# Side-chain swaps in a nanobody against a tRNA ligase B5 domain

The starting design is a 115-residue nanobody (VHH) modelled against the B5 domain of the phenylalanine--tRNA ligase beta subunit from Geobacter metallireducens. All structures and outcomes here are model predictions, and none comes from an experiment.

Target sequence: LPRRTVRFRVDQCNRLLGIQLTADEMAAIFNRLEFKVNVVEPELFDIDVPSCRVDIEREIDLVEEVARLNGYNNIPV

Starting nanobody: QLQLVESGGGLVQAGGSMRLSCAASRNIELYLVGWHRQAPGKQRELVAKILFRLTNYADSVKGRFTISRDNTKNTVYLQMNSLKVEDTAVYYCAARELGEATVYWGQGTQVTVSS

A model of the two together, with the target as the first chain:
Amino acid sequence: LPRRTVRFRVDQCNRLLGIQLTADEMAAIFNRLEFKVNVVEPELFDIDVPSCRVDIEREIDLVEEVARLNGYNNIPV
Amino acid sequence: QLQLVESGGGLVQAGGSMRLSCAASRNIELYLVGWHRQAPGKQRELVAKILFRLTNYADSVKGRFTISRDNTKNTVYLQMNSLKVEDTAVYYCAARELGEATVYWGQGTQVTVSS
């Protein structure tokens, strides 16, 4: 299966989830998932996703992974 | 605006099962959706919530209740098993779009568990 590269905006992720993680903290999350983080600008990444993660196609899927590993229990309904 | 309509409530004996449905007026893929309940004389409390595939439950219902959703039907479900008298309450569906502050609520559905 082809590998995917997905562009990821730190500020957009924080806005969507209502959290305040730094770029370094989000990069650490992706590194723990064994995704490769390529820094394009301080708040902008290109994330190389392993081919086995067929569920990761778009930026929103990466936002979901941040929510999962950061602990989405703090995201209010 | 998002409209939410709960259904599936009613009377059930303790130990029984029931499934609640929350039908949304539009696609809810990017919404955090939760079930809350309010027993007579008590504060409304969160029972379960779902965002994407991620679920979370109140300790009092873990192992007995399951939240799920079907985005093709714009519907979120609460499967309630091993029901107890203390589960008796009005159950409300709530939803909030990611990145937004507004929370939409349904009108509620009564669940009554008899001994």

Residues are numbered sequentially along each chain, not by an antibody scheme.

CDR2 supplies most of the interface. Its Phe52 lies against target Ile60 and Glu64, its Arg53 forms salt bridges with target Asp55 and Glu64, and its Leu54 covers target Ala67, Arg68 and Tyr72. Binder Lys49, Leu51, Thr55 and Asn56 also gather around that tyrosine. Lys49 hydrogen-bonds to the target backbone at Asn73 and Ile75, and Asn56 bonds to target Asn73.

In CDR1, Leu30 touches target Ile60, and Leu32 meets target Ile75 and Val77. Binder His36 and Val103 also rest on that valine. From CDR3, Arg96 and Gly99 hydrogen-bond to the target backbone at Pro76 and Leu16, respectively. This design is the first running best.

## Round 1: F52T and T55A

Together, F52T and T55A are predicted to be neutral. Binder Thr52 trades the ring's packing on target Ile60 and Glu64 for hydrogen bonds to Glu64, which also gains contacts with binder Leu51, Arg53 and Leu54. Binder Ala55 loses the backbone hydrogen bond to target Tyr72. Gains and losses may cancel, and neither swap is kept.

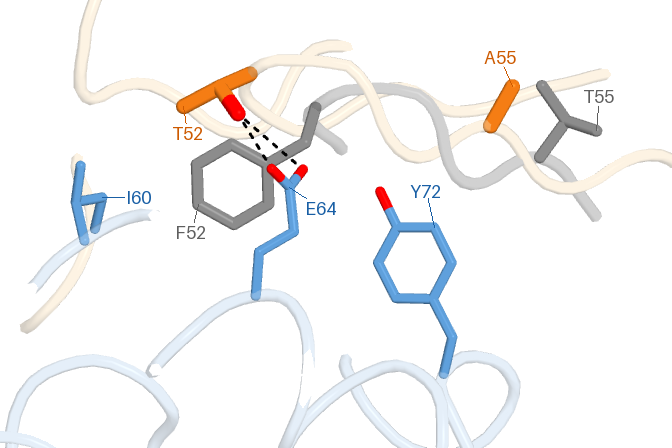
F52T and T55A beside target Ile60, Glu64 and Tyr72, with old side chains in gray, new ones in orange and target residues in blue. Each close-up shows one of several predicted models, with close polar atoms joined by dashes; the text counts only contacts that most of the models share.

## Round 2: G99M

G99M is predicted to be deleterious. Binder Gly99 makes a backbone-to-backbone hydrogen bond with target Leu16, and with methionine there the model finds no reliable placement. Such a close approach may leave no room for a side chain, or may need a backbone shape that glycine adopts most easily.

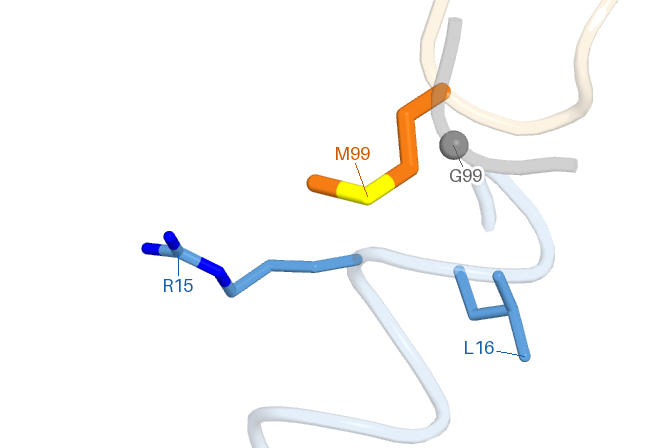
G99M near target Arg15 and Leu16.

## Round 3: L30W

The CDR1 swap L30W is predicted to be deleterious. Binder Leu30 rests against target Ile60, pairing aliphatic side chains, while the tryptophan's position is uncertain. Both residues are hydrophobic, so the size or shape of the indole ring is the likelier problem.

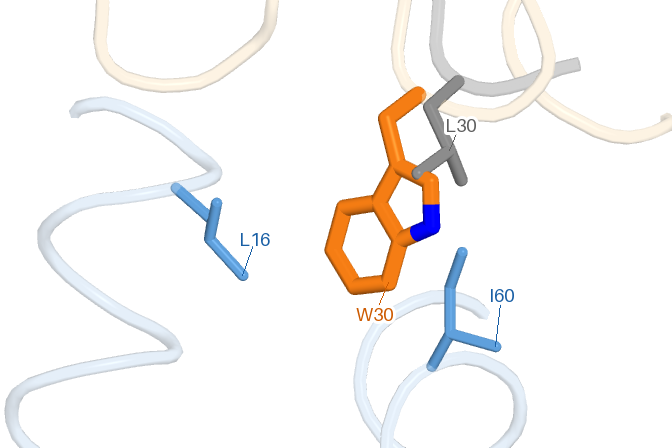
L30W with target Leu16 and Ile60.

## Round 4: F52M and L98P

Combining F52M with L98P is predicted to be deleterious. Beforehand, binder Phe52 lies on target Ile60 and Glu64, and binder Leu98 only grazes target Leu16. The new contacts cannot be read reliably. Proline could distort the binder backbone beside Gly99, but its effect is not separable from that of the methionine.

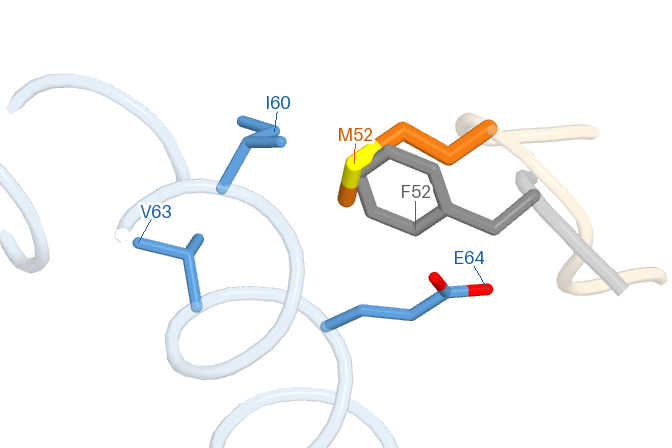
F52M alongside target Ile60, Val63 and Glu64.

## Round 5: R96A

On its own, R96A is predicted to be deleterious. Binder Arg96 hydrogen-bonds to the backbone of target Pro76, and alanine's side chain has neither the reach nor a donor group to do so. The variant has no dependable pose, which suggests that the arginine helps hold the target's C-terminal stretch.

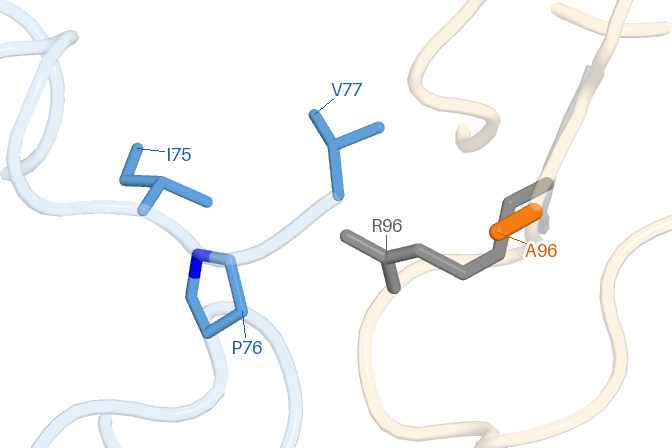
R96A with target Ile75, Pro76 and Val77.

## Round 6: K49G and F52K

The pair K49G and F52K is predicted to be deleterious. Binder Lys49 lies along target Tyr72 and Val77 and bonds to the target backbone at Asn73 and Ile75. Glycine removes that side chain, while binder Lys52 puts a charge where a ring touched target Ile60. Either could be costly, and the modelled complex is too uncertain to say which.

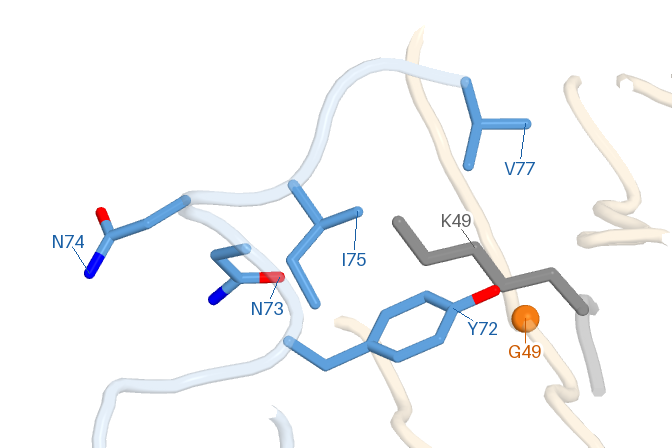
K49G among target Tyr72, Asn73, Asn74, Ile75 and Val77.

## Round 7: L30Y and R53G

Swapping in L30Y and R53G is predicted to be deleterious. Glycine cannot make the salt bridges from binder Arg53 to target Asp55 and Glu64, and tyrosine adds bulk where binder Leu30 met target Ile60. No trustworthy arrangement emerges, so lost charge pairing and crowding both remain possible causes.

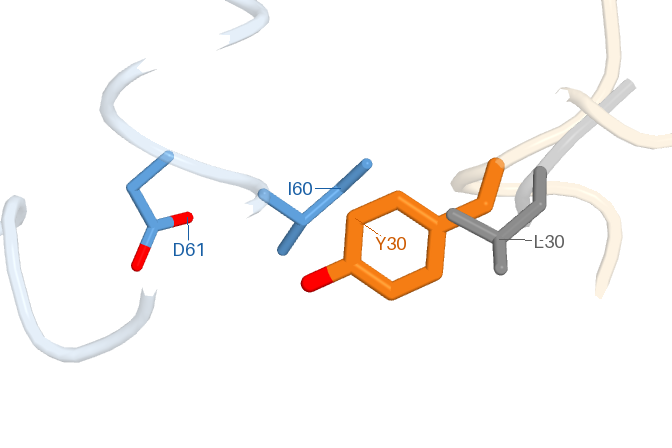
L30Y near target Ile60 and Asp61.

## Round 8: R53Y and G99D

R53Y with G99D is predicted to be deleterious. The binder loses the positive charge facing target Asp55 and Glu64, and gains an acidic side chain where its backbone meets target Leu16. Neither new residue is placed with confidence. The result fits the sensitivity of Gly99 in round 2, though both swaps may contribute.

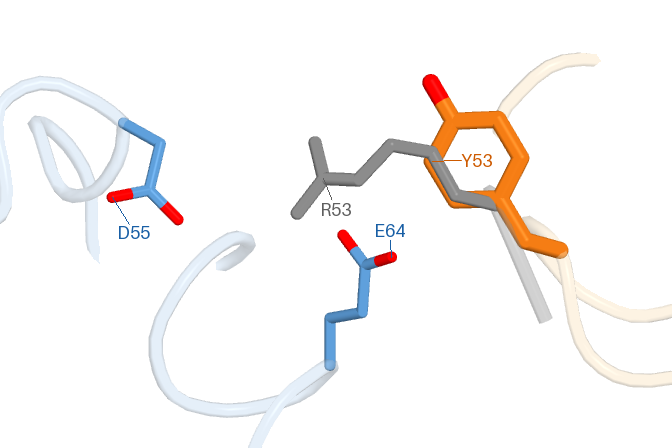
R53Y with target Asp55 and Glu64.

## Round 9: L32D and F52L

The joint effect of L32D and F52L is predicted to be neutral. Binder Asp32 gives up leucine's contacts with target Ile75 and Val77, and instead touches and hydrogen-bonds to target Tyr72. Binder Leu52 keeps target Glu64 but loses Ile60, and binder Arg53 adds a backbone hydrogen bond to Glu64. New polar contacts may offset the lost packing. The starting design remains the running best.

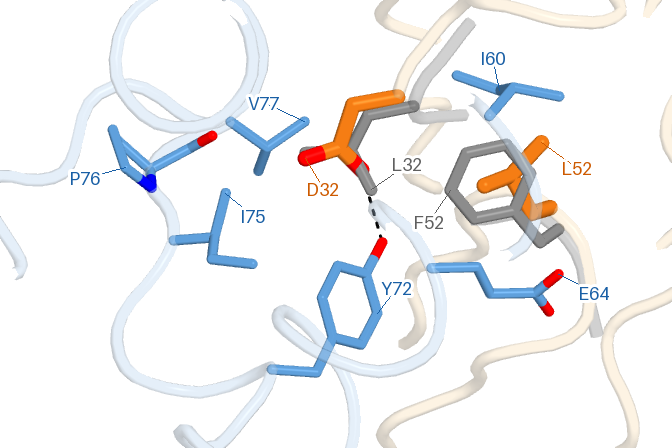
L32D and F52L with target Ile60, Glu64, Tyr72, Ile75, Pro76 and Val77.

## Round 10: L54V and G99A

Made together, L54V and G99A are predicted to be deleterious. Binder Leu54 spans target Ala67, Arg68 and Tyr72, a patch that the shorter valine may not cover. Alanine adds a methyl group beside the backbone bond to target Leu16. With the pose unresolved, the cost cannot be assigned to either swap.

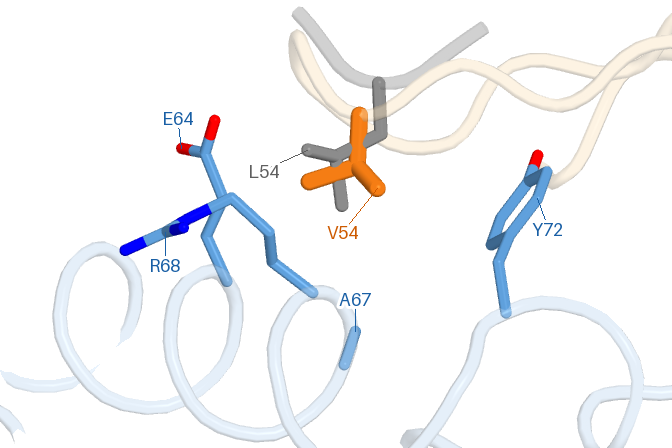
L54V beside target Glu64, Ala67, Arg68 and Tyr72.

## Round 11: E29D and G99N

E29D plus G99N is predicted to be deleterious. Binder Glu29 has no stable target contact in the running best, whereas binder Gly99 bonds to target Leu16. The variant gives no reliable contacts to compare. Given round 2, losing glycine is the more plausible cause, although E29D is not tested alone.

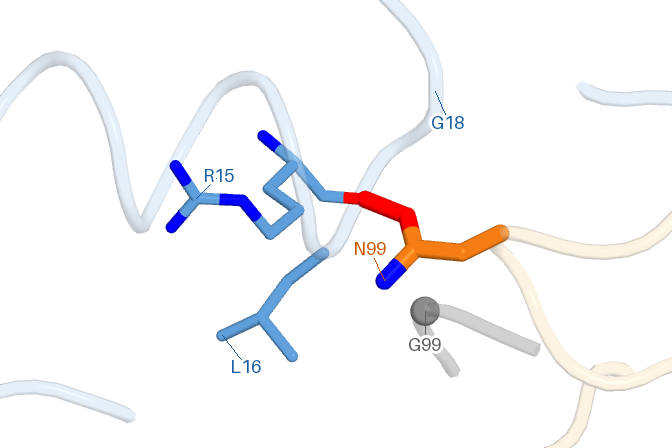
G99N near target Arg15, Leu16 and Gly18.

## Round 12: L32V and L51M

The pair L32V and L51M is predicted to be beneficial. Where binder Leu51 touched only target Tyr72, Met51 reaches target Leu17, Tyr72 and Ile75. The smaller binder Val32 keeps target Val77 and releases Ile75. Elsewhere, binder Arg96 gains packing against target Pro76, and binder Arg53 loses its salt bridge to target Asp55.

Flexible, unbranched methionine seems to fill this hydrophobic patch better, perhaps using room that valine frees, but neither swap is isolated. Both are carried forward in the new running best.

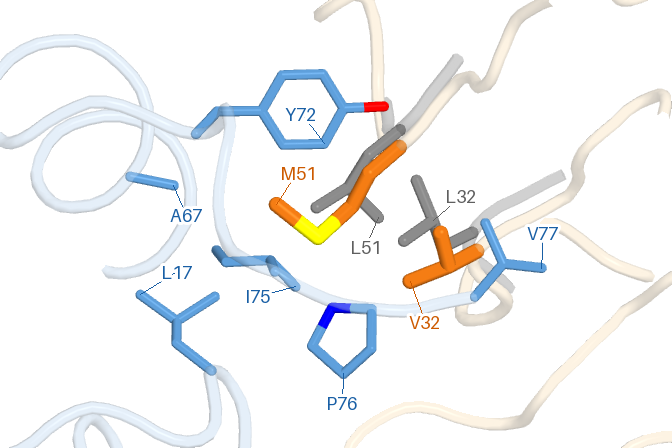
L51M and L32V with target Leu17, Ala67, Tyr72, Ile75, Pro76 and Val77.

## Round 13: N56D and L98I

Against the updated running best, N56D and L98I are predicted to be strongly deleterious. Binder Asn56 touches target Tyr72 and hydrogen-bonds to Asn73, and binder Leu98 now rests on target Leu16. After the swaps, the model cannot settle on a pose. Aspartate replaces an amide donor with a negative charge, and isoleucine branches closer to the backbone, so either might disturb the fit.

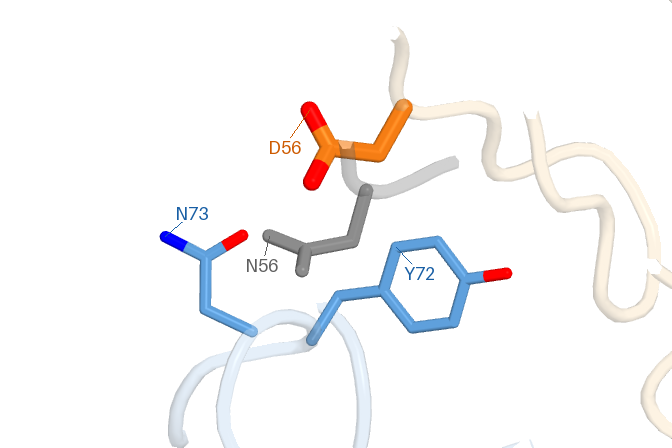
N56D beside target Tyr72 and Asn73.

## Round 14: G34Y

G34Y is predicted to be strongly deleterious. Binder Gly34 just brushes target Val77, and tyrosine finds no lasting contact in its place. Binder Val32 also loses Val77, and binder Lys49 loses its hydrogen bonds to the target backbone at Asn73 and Ile75. The large ring probably disrupts the seating of the target's C-terminal stretch.

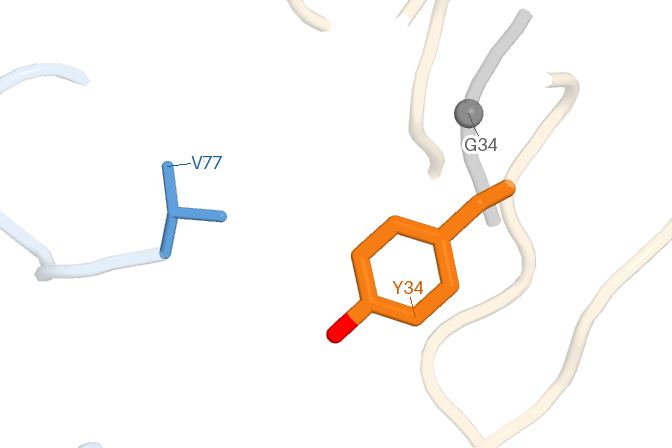
G34Y with target Val77.

## Round 15: L98Y

In CDR3, L98Y is predicted to be strongly deleterious. Binder Leu98 sits against target Leu16, while the tyrosine variant cannot be positioned with any assurance. This single swap shows that the position matters to the prediction, possibly because a longer, rigid ring with a polar tip suits the aliphatic contact poorly.

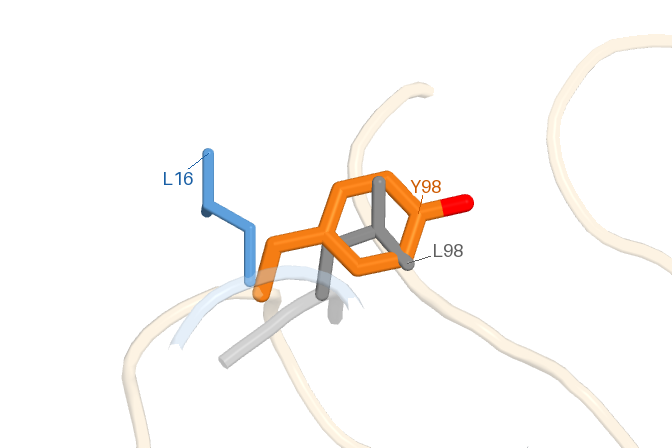
L98Y near target Leu16.

## Round 16: G34V

The swap G34V is predicted to be deleterious. Binder Val34 packs against target Val77, which glycine hardly reached, and binder Arg53 regains its salt bridge to target Asp55. However, binder Lys49 loses its bond to the backbone of target Asn73. Tyrosine at position 34 breaks that bond too, suggesting that preserving this arrangement matters more than adding contacts.

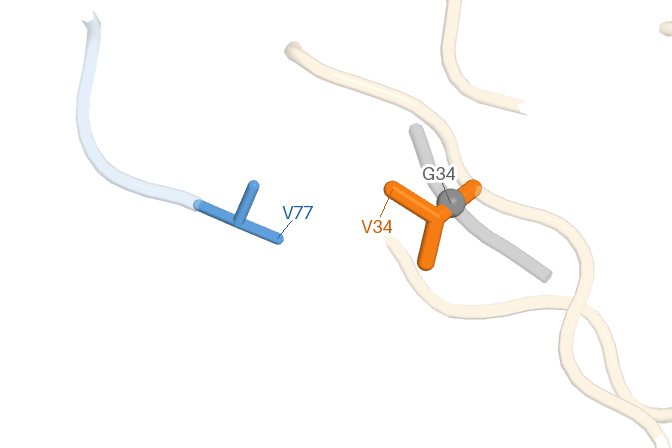
G34V with target Val77.

## Round 17: N56T

N56T is predicted to be beneficial. Binder Thr56 keeps the hydrogen bond to target Asn73 and drops asparagine's packing on target Tyr72. The contacts alone do not explain the gain, though beta-branched threonine may suit the local backbone. The swap joins Val32 and Met51 in the running best.

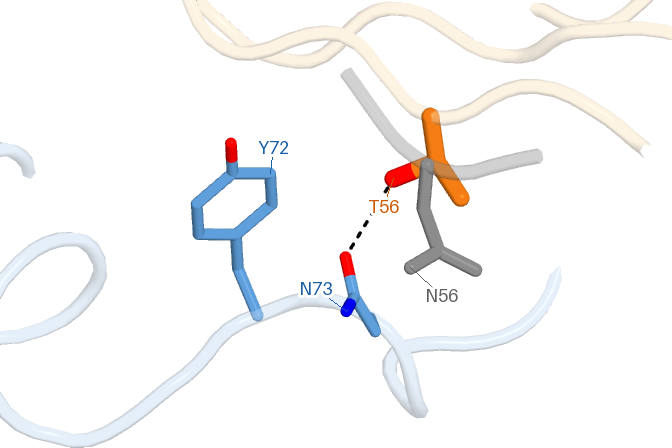
N56T beside target Tyr72 and Asn73.

## Round 18: G34A and L54Q

Together, G34A and L54Q are predicted to be strongly deleterious. Glutamine puts a polar amide where binder Leu54 covered target Ala67, Arg68 and Tyr72, and alanine adds bulk near target Val77. The resulting structure is too uncertain to separate these effects, and neither swap is kept.

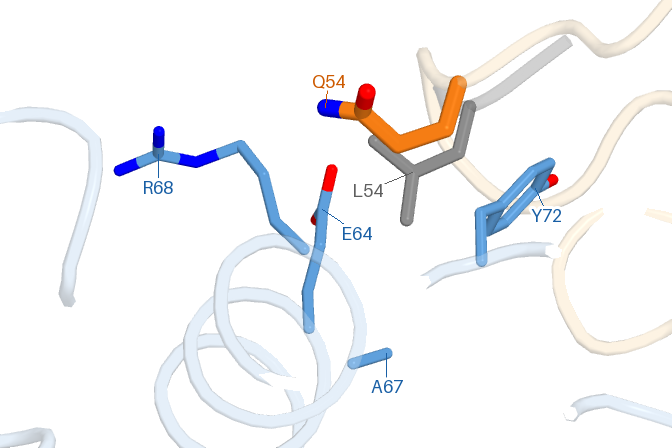
L54Q with target Glu64, Ala67, Arg68 and Tyr72.

## The final design: L32V, L51M and N56T

The overall best carries L32V, L51M and N56T. It is predicted to be far better than the starting design, with moderate confidence in the modelled interface.

Final sequence: QLQLVESGGGLVQAGGSMRLSCAASRNIELYVVGWHRQAPGKQRELVAKIMFRLTTYADSVKGRFTISRDNTKNTVYLQMNSLKVEDTAVYYCAARELGEATVYWGQGTQVTVSS

In this complex, binder Met51 lies against target Leu17 and Ile75, Val32 against target Val77, and Thr56 bonds to target Asn73. Binder Glu29, although unchanged, now forms a salt bridge with target Arg58.

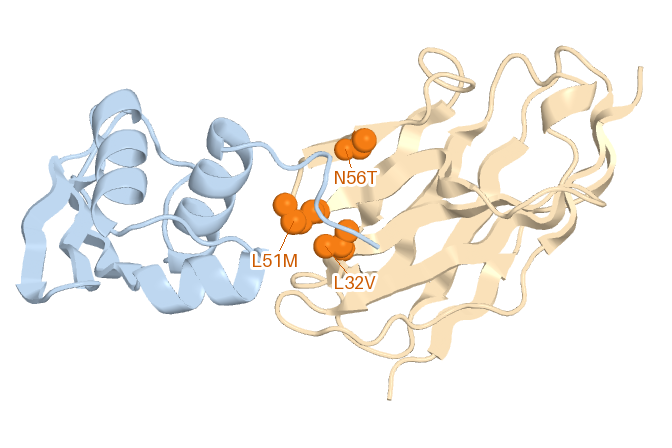
The whole final complex, with the target in pale blue, the binder in pale orange and side chains that differ from the start as orange spheres.

## What this target wants from a binder

The predictions favor an interface led by CDR2, covering the target helix from Ile60 to Arg68 and the loop from Tyr72 to Val77. On the binder, they favor flexible, hydrophobic Met51 paired with compact Val32, and a small, uncharged hydrogen-bonding residue, threonine, at position 56. They support keeping aliphatic Leu30 and Leu98 against target Ile60 and Leu16, and a long donor, Arg96, at the backbone of target Pro76.

Binder Lys49 as a donor to the target backbone, Arg53 as a positive partner for target Glu64, and Leu54 as a hydrophobic cover also appear worth keeping, though that evidence comes only from paired swaps. Binder position 52 looks more tolerant, accepting threonine or leucine within neutral pairs.

The predictions disfavor large aromatic rings at binder positions 30, 34 and 98, and every variant that replaces Gly34 or Gly99 fares worse. They favor leaving both glycines in place, even where a side chain would add a contact.